# Nanobody mutations against an archaeal helix-turn-helix protein

The target is the helix-turn-helix type 11 domain-containing protein from Archaea.

Target sequence: MKYLSGLEIKKRILKALKEEKEISLRRLETKLNIGYNSIKRHCQELEFFRIVNIIKHNKNARNGRPYTSIELTNYGKDLAKNS

Starting nanobody, numbered sequentially along the chain: QVQLQESGGGLVQAGGSLRLSCAASGNSRLRDIIGWYRQAPGKEREFVAAIRRDGSTLYADSVKGRFTISRDNAKNTVYLQMNSLKPEDTAVYYCASRYIVYWGQGTQVTVSS

The two are predicted to dock like this:
Amino acid sequence: MKYLSGLEIKKRILKALKEEKEISLRRLETKLNIGYNSIKRHCQELEFFRIVNIIKHNKNARNGRPYTSIELTNYGKDLAKNS
Amino acid sequence: QVQLQESGGGLVQAGGSLRLSCAASGNSRLRDIIGWYRQAPGKEREFVAAIRRDGSTLYADSVKGRFTISRDNAKNTVYLQMNSLKPEDTAVYYCASRYIVYWGQGTQVTVSS
Repeated sequence: MKYLSGLEIKKRILKALKEEKEISLRRLETKLNIGYNSIKRHCQELEFFRIVNIIKHNKNARNGRPYTSIELTNYGKDLAKNS
Repeated sequence: QVQLQESGGGLVQAGGSLRLSCAASGNSRLRDIIGWYRQAPGKEREFVAAIRRDGSTLYADSVKGRFTISRDNAKNTVYLQMNSLKPEDTAVYYCASRYIVYWGQGTQVTVSS
């Protein structure tokens, strides 16, 4: 199995955000087959560089459990266009 | 546009310390966040640490507790204090701004056992 670099993981996160305007960390975990804590760490790095916004929801749609999602900033949209 | 110049690299024994500098010039809006990356031979460039103009910082897990990033906004310079160096820290160290859009030329750090 090929090991993915941190930059490659971030590239895949950005690609997923081009397809889905807002995506939960749990959905990213499933979509990329990468552990939740690793996804969270990479998203925190992207947020620090102002590429994404991390959004904490106090409840999901109708079942009331908190969840975390991300969306691209304007700078992140420009970066994703070029990758 | 932004110009970045690293300095402070060199040869050091394991357990030693080095301080890297990144002198930055050009459009100040493009230099709000400065990061350090490193690339060891045969490996991909990896994130080390970053600092925003307001002083907030982020570190890779592999360097937490050993490396400290700081900045002097008056001098337009970002520093990476590297303590407790290990042979695994051997790499060319790059500073970058605007995530990875503007890069310096790099400075070699070699840690011998």

All structures here are computed models, and every binding outcome is a prediction drawn from them.

## Around target Phe48, Arg50 and Tyr75

In the first round, applying Ser56Glu to the binder's CDR2 leaves predicted binding about flat. Serine and glutamate both only graze target Phe48, so the added charge seems to find no partner. Elsewhere, binder Arg98 gains a hydrogen bond to target Tyr75. The starting design remains the parent sequence.

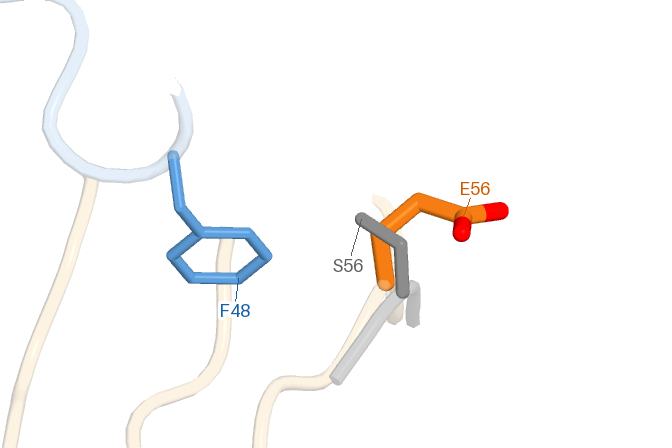
Ser56Glu beside target Phe48, with the old side chain gray, the new one orange and target residues blue. Throughout, dashed lines are the polar contacts of just the one model drawn; some don't hold up in repeat predictions, and the text doesn't count them.

Predicted binding after Arg98Gly + Val101Gly, both in CDR3: essentially unchanged. Arg98 lies against target Tyr75 and hydrogen-bonds to it through the backbone, whereas Gly98 only brushes Tyr75 and Phe49. Position 101 loses its faint contact with Tyr75. The contacts do not explain why these losses are tolerated, and neither mutation is kept.

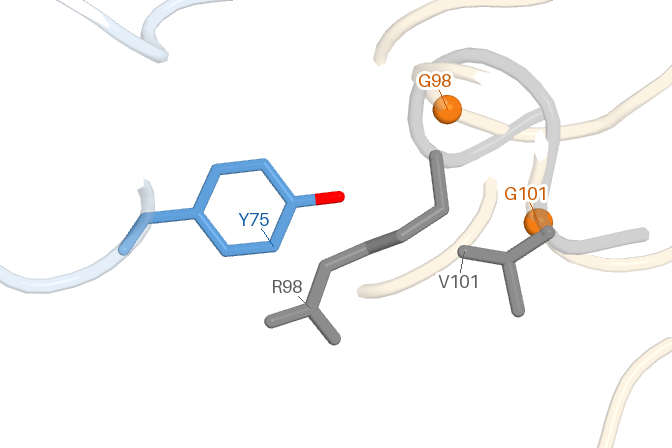
Arg98Gly + Val101Gly near target Tyr75.

Swapped into the parent sequence, Asp32Glu + Tyr99Phe boosts predicted binding. In CDR1, Asp32 forms a salt bridge with target Arg50, while Glu32 has no stable contact. In CDR3, Phe99 meets the same target residues as tyrosine: Lys10, Leu46, Phe49, Ile51 and Leu79. This largely nonpolar patch suits an aromatic ring, but the contacts do not reveal which mutation helps. Both enter the parent sequence.

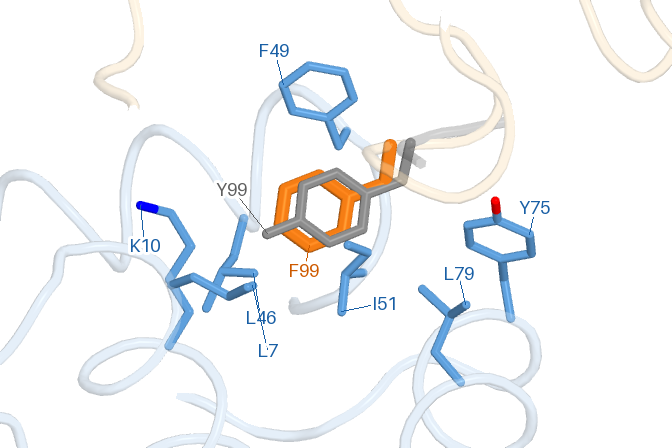
Tyr99Phe among target Lys10, Leu46, Phe49, Ile51 and Leu79.

For Glu32Asp + Arg98Asn, the predicted verdict is unfavorable. Asp32 restores the salt bridge with target Arg50, while Asn98 trades arginine's packing on target Tyr75 for a backbone hydrogen bond. Regaining a salt bridge evidently does not guarantee a better design, though neither mutation can be blamed alone. The parent sequence stands.

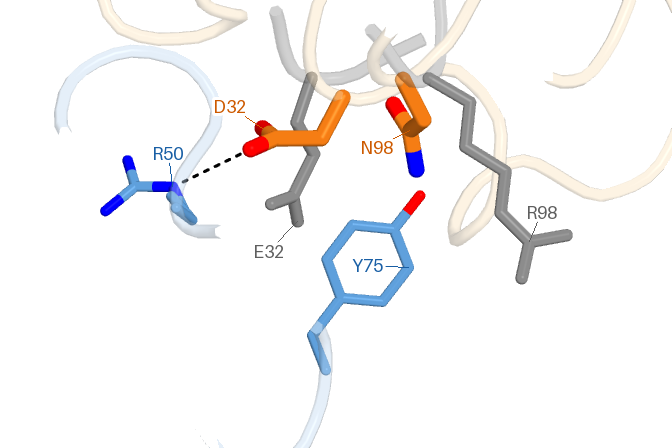
Glu32Asp + Arg98Asn with target Arg50 and Tyr75.

If Leu58Val is applied to CDR2, binding is predicted to rise. Leucine rests against target Glu45 and Phe48, and the shorter valine keeps only Phe48. It plausibly preserves the useful nonpolar contact without pressing a greasy side chain against a charged one. Val58 joins the parent sequence.

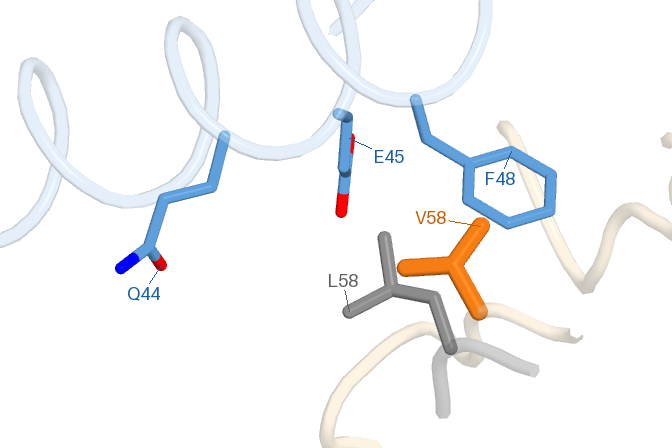
Leu58Val beside target Glu45 and Phe48.

## CDR3 and the target's terminal helices

Predicted binding after Arg98Ala + Val101Leu: sharply reduced. In the current parent sequence, Arg98 lies on target Tyr75 and also forms a salt bridge with Asp78, while Val101 grazes target Leu79. Alanine cannot make that bridge, and leucine adds bulk. The variant has no reliable modeled pose, however, so the cause is uncertain. It is discarded.

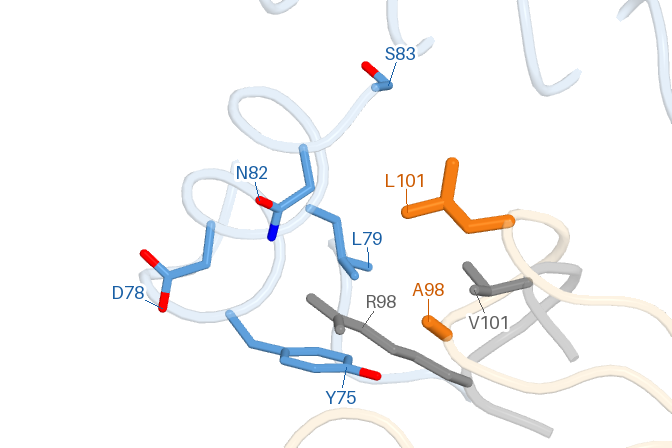
Arg98Ala + Val101Leu near target Tyr75, Asp78 and Leu79.

Introducing Thr57Ile + Ile100Leu strongly impairs predicted binding. Position 57, in CDR2, skims target Phe48 with either side chain. In CDR3, Ile100 only brushes target Leu7 and Lys11, whereas Leu100 settles against Leu7. Binder Ser56 also gains packing on Phe48. These apparent gains do not explain the drop, and the parent sequence is retained.

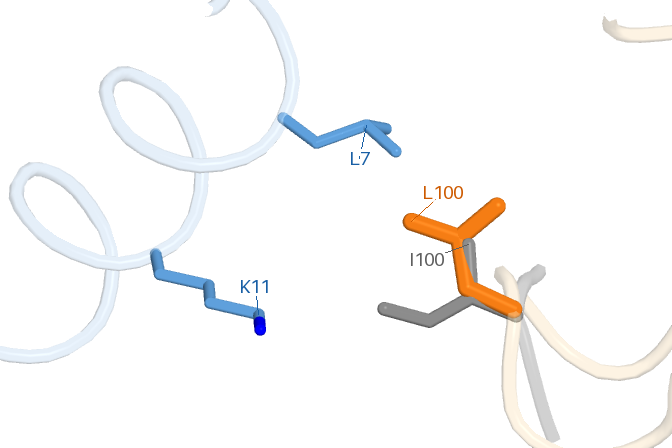
Ile100Leu beside target Leu7 and Lys11.

For Arg98Lys, the predicted verdict is strongly unfavorable. Lysine stays against target Tyr75 and makes a backbone hydrogen bond to it, but the salt bridge to Asp78 disappears. So does the contact between binder framework Tyr37 and target Leu7. Positive charge alone seems insufficient in this parent sequence, perhaps because arginine's longer reach and flat guanidinium group help seat the binder. Arg98 stays.

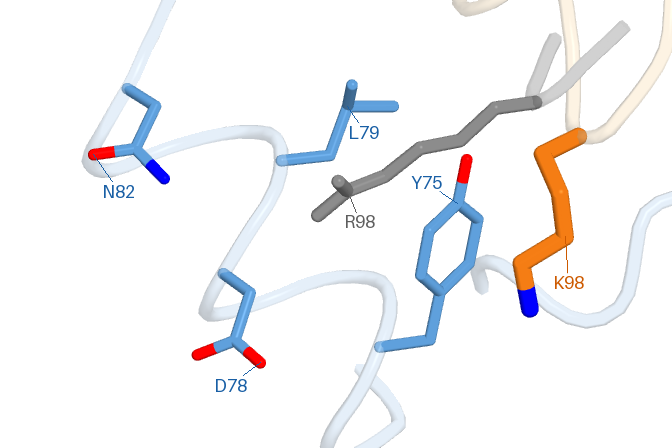
Arg98Lys near target Tyr75, Asp78 and Leu79.

## Binder positions 52 and 99 and their neighbors

If Arg52Met + Arg98Tyr is applied, binding is predicted to fall steeply. In CDR2, Arg52 hydrogen-bonds to the backbone of target Phe48 and packs against Phe48 and Arg50. Methionine lacks that hydrogen-bond donor, and tyrosine lacks the charge that Arg98 offers target Asp78. No dependable pose emerges to separate their effects, and both are dropped.

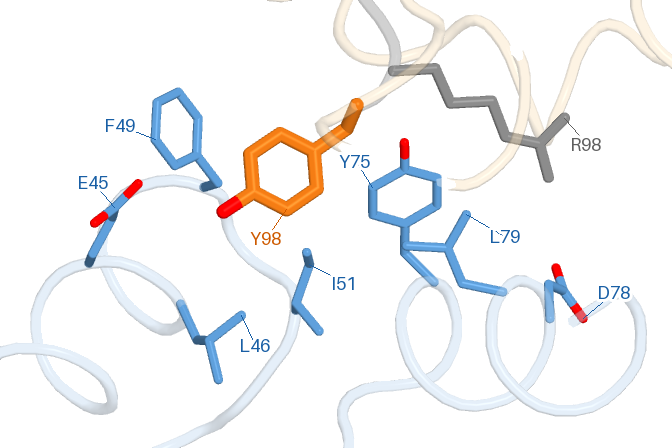
Arg98Tyr with target Phe49, Tyr75, Asp78 and Leu79.

Predicted binding after Arg52Leu: far weaker. Arg52 sits close to the like charge of target Arg50, so a neutral residue might seem attractive. Yet leucine's side chain cannot hydrogen-bond to the Phe48 backbone, and the complex is no longer modeled with confidence. Arginine's hydrogen bond and packing probably outweigh any repulsion, and it is retained.

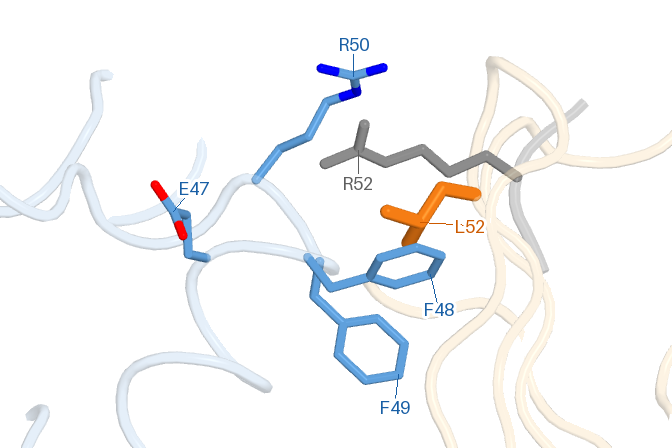
Arg52Leu laid onto the parent sequence's pose, beside target Phe48 and Arg50.

Placed in the parent sequence, Arg52Lys + Phe99Ile severely impairs predicted binding. Lysine keeps the charge but may not reproduce arginine's hydrogen-bond geometry at target Phe48. Isoleucine replaces the ring lying against target Lys10, Leu46, Phe49 and Ile51 with a smaller, branched group. Either could matter, and the variant has no trustworthy pose. Neither is kept.

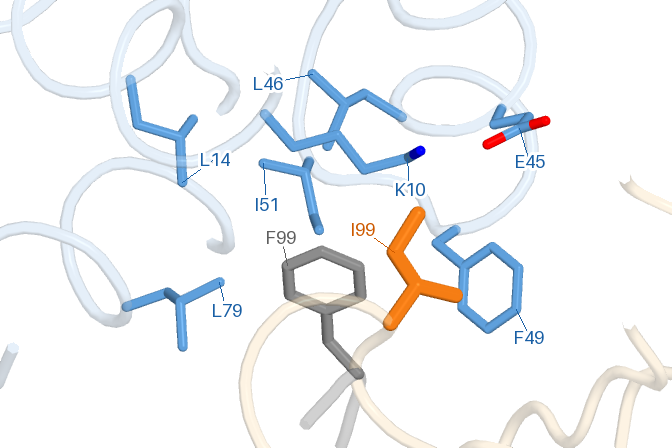
Phe99Ile among target Lys10, Leu46, Phe49 and Ile51.

For Tyr59His + Phe99Tyr, the predicted verdict is favorable. In CDR2, Tyr59 only grazes target Glu45, and His59 makes no lasting contact. Tyr99 keeps target Lys10, Phe49 and Ile51 but loses Leu46. The contacts do not explain the gain. Since each direction of the tyrosine–phenylalanine swap appears in an improved pair, neither ring is shown to be superior. Both mutations enter the parent sequence.

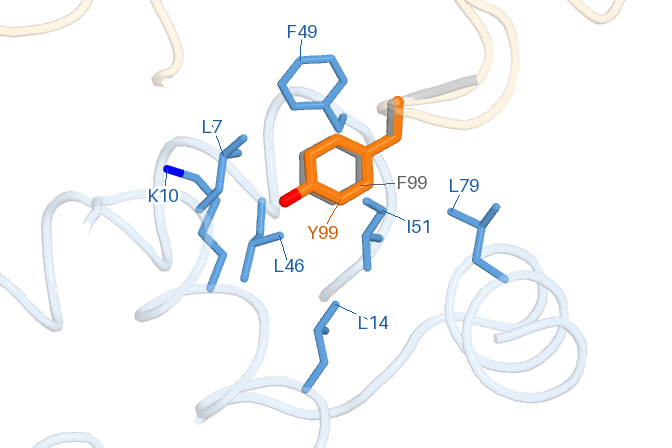
Phe99Tyr among target Lys10, Leu46, Phe49 and Ile51.

## The CDR2 face opposite target Phe48 and Phe49

If Ala50Gly + Val58Pro is applied, binding is predicted to drop sharply. Binder Ala50 nestles against target Phe48 and Phe49, and Val58 against Phe48. Glycine removes a methyl group and loosens the backbone, while proline can distort a strand. Either might disrupt this face, but no reliable pose is available to tell. The parent sequence stands.

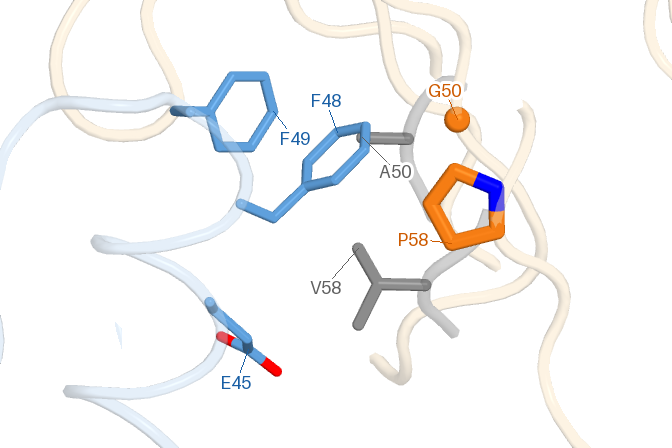
Ala50Gly + Val58Pro opposite target Glu45, Phe48 and Phe49.

Predicted binding after Val58Leu: greatly reduced. Leucine again reaches target Glu45 as well as Phe48, and binder Tyr37 loses its contact with target Leu7. This agrees with the earlier Leu58Val round and suggests that extra length here shifts how the binder sits. Val58 stays.

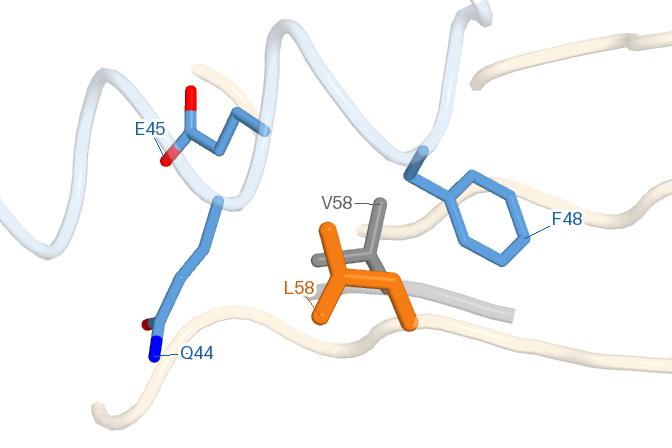
Val58Leu beside target Glu45 and Phe48.

Swapped in together, Thr57Asn + Arg98Thr heavily impairs predicted binding. Asn57 grazes target Phe48 just as threonine does. Arg98, which in this parent sequence rests on target Tyr75 and Leu79, gives way to a short side chain that hardly reaches Tyr75. Binder Tyr99 regains target Leu46. Lost packing at position 98 may contribute, but the other Thr57 variant also fares badly, so the blame cannot be assigned. Neither is kept.

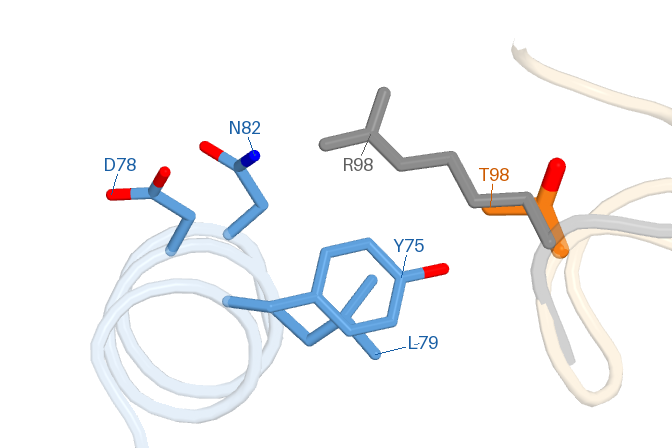
Arg98Thr near target Tyr75, Asp78 and Leu79.

For Ala50Ile, the predicted verdict is strongly unfavorable. Alanine's methyl group already meets target Phe48 and Phe49, and the isoleucine variant yields no credible pose. The space by these rings is probably too tight for a bulky branched residue, however hydrophobic. Ala50 stays.

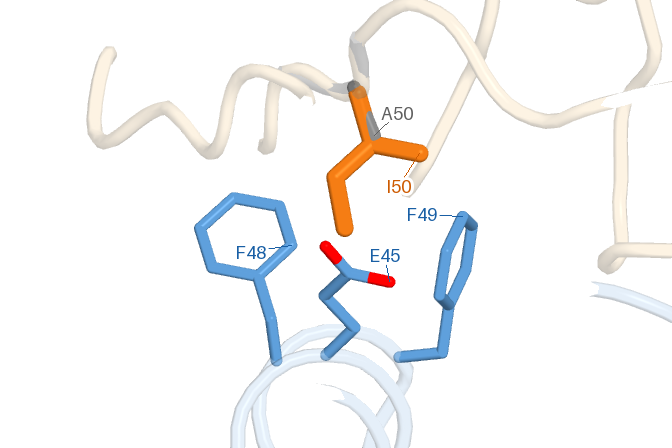
Ala50Ile laid onto the parent sequence's pose, beside target Phe48 and Phe49.

## The resulting interface

The best design is the parent sequence set by the Tyr59His + Phe99Tyr round. It differs from the start by Asp32Glu + Leu58Val + Tyr59His and is predicted to bind far better, with a confidently modeled interface.

Final sequence: QVQLQESGGGLVQAGGSLRLSCAASGNSRLREIIGWYRQAPGKEREFVAAIRRDGSTVHADSVKGRFTISRDNAKNTVYLQMNSLKPEDTAVYYCASRYIVYWGQGTQVTVSS

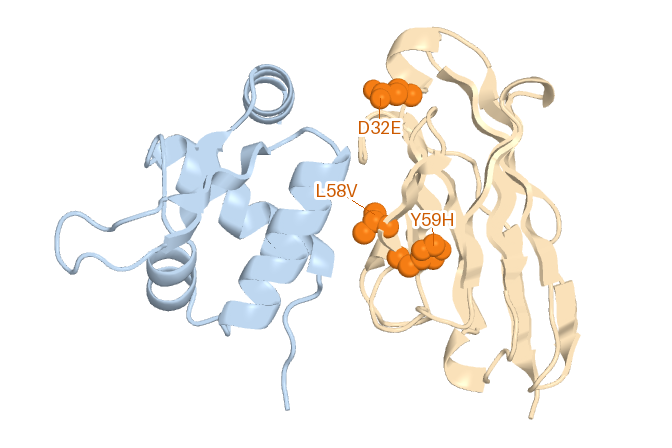
The whole final complex, with the target pale blue, the binder pale orange and side chains that differ from the start as orange spheres.

The predictions favor a close nonpolar fit around target Phe48 and Phe49, supplied by binder Ile33, Phe47, Ala50 and Val58. Size matters here, with alanine preferred to isoleucine at 50 and valine to leucine at 58. They also favor arginine at 52, hydrogen-bonded to the Phe48 backbone, and an aromatic ring at 99 against target Lys10, Phe49 and Ile51. Arg98 covers target Tyr75 and Leu79. Every later variant replacing it fares worse, although the starting design tolerates glycine there alongside Val101Gly.

Other contacts in the final model are not tested individually. Binder Glu32 now forms a salt bridge with target Arg50, as does framework Asp61 with target Arg41. Binder Glu44 hydrogen-bonds to target Ser5, and binder Tyr37 rests on target Leu7.

The predictions argue against adding bulk opposite Phe48, replacing Arg52 to relieve charge repulsion, or treating lysine as equivalent to arginine at 98. They favor preserving this fit over simply adding contacts.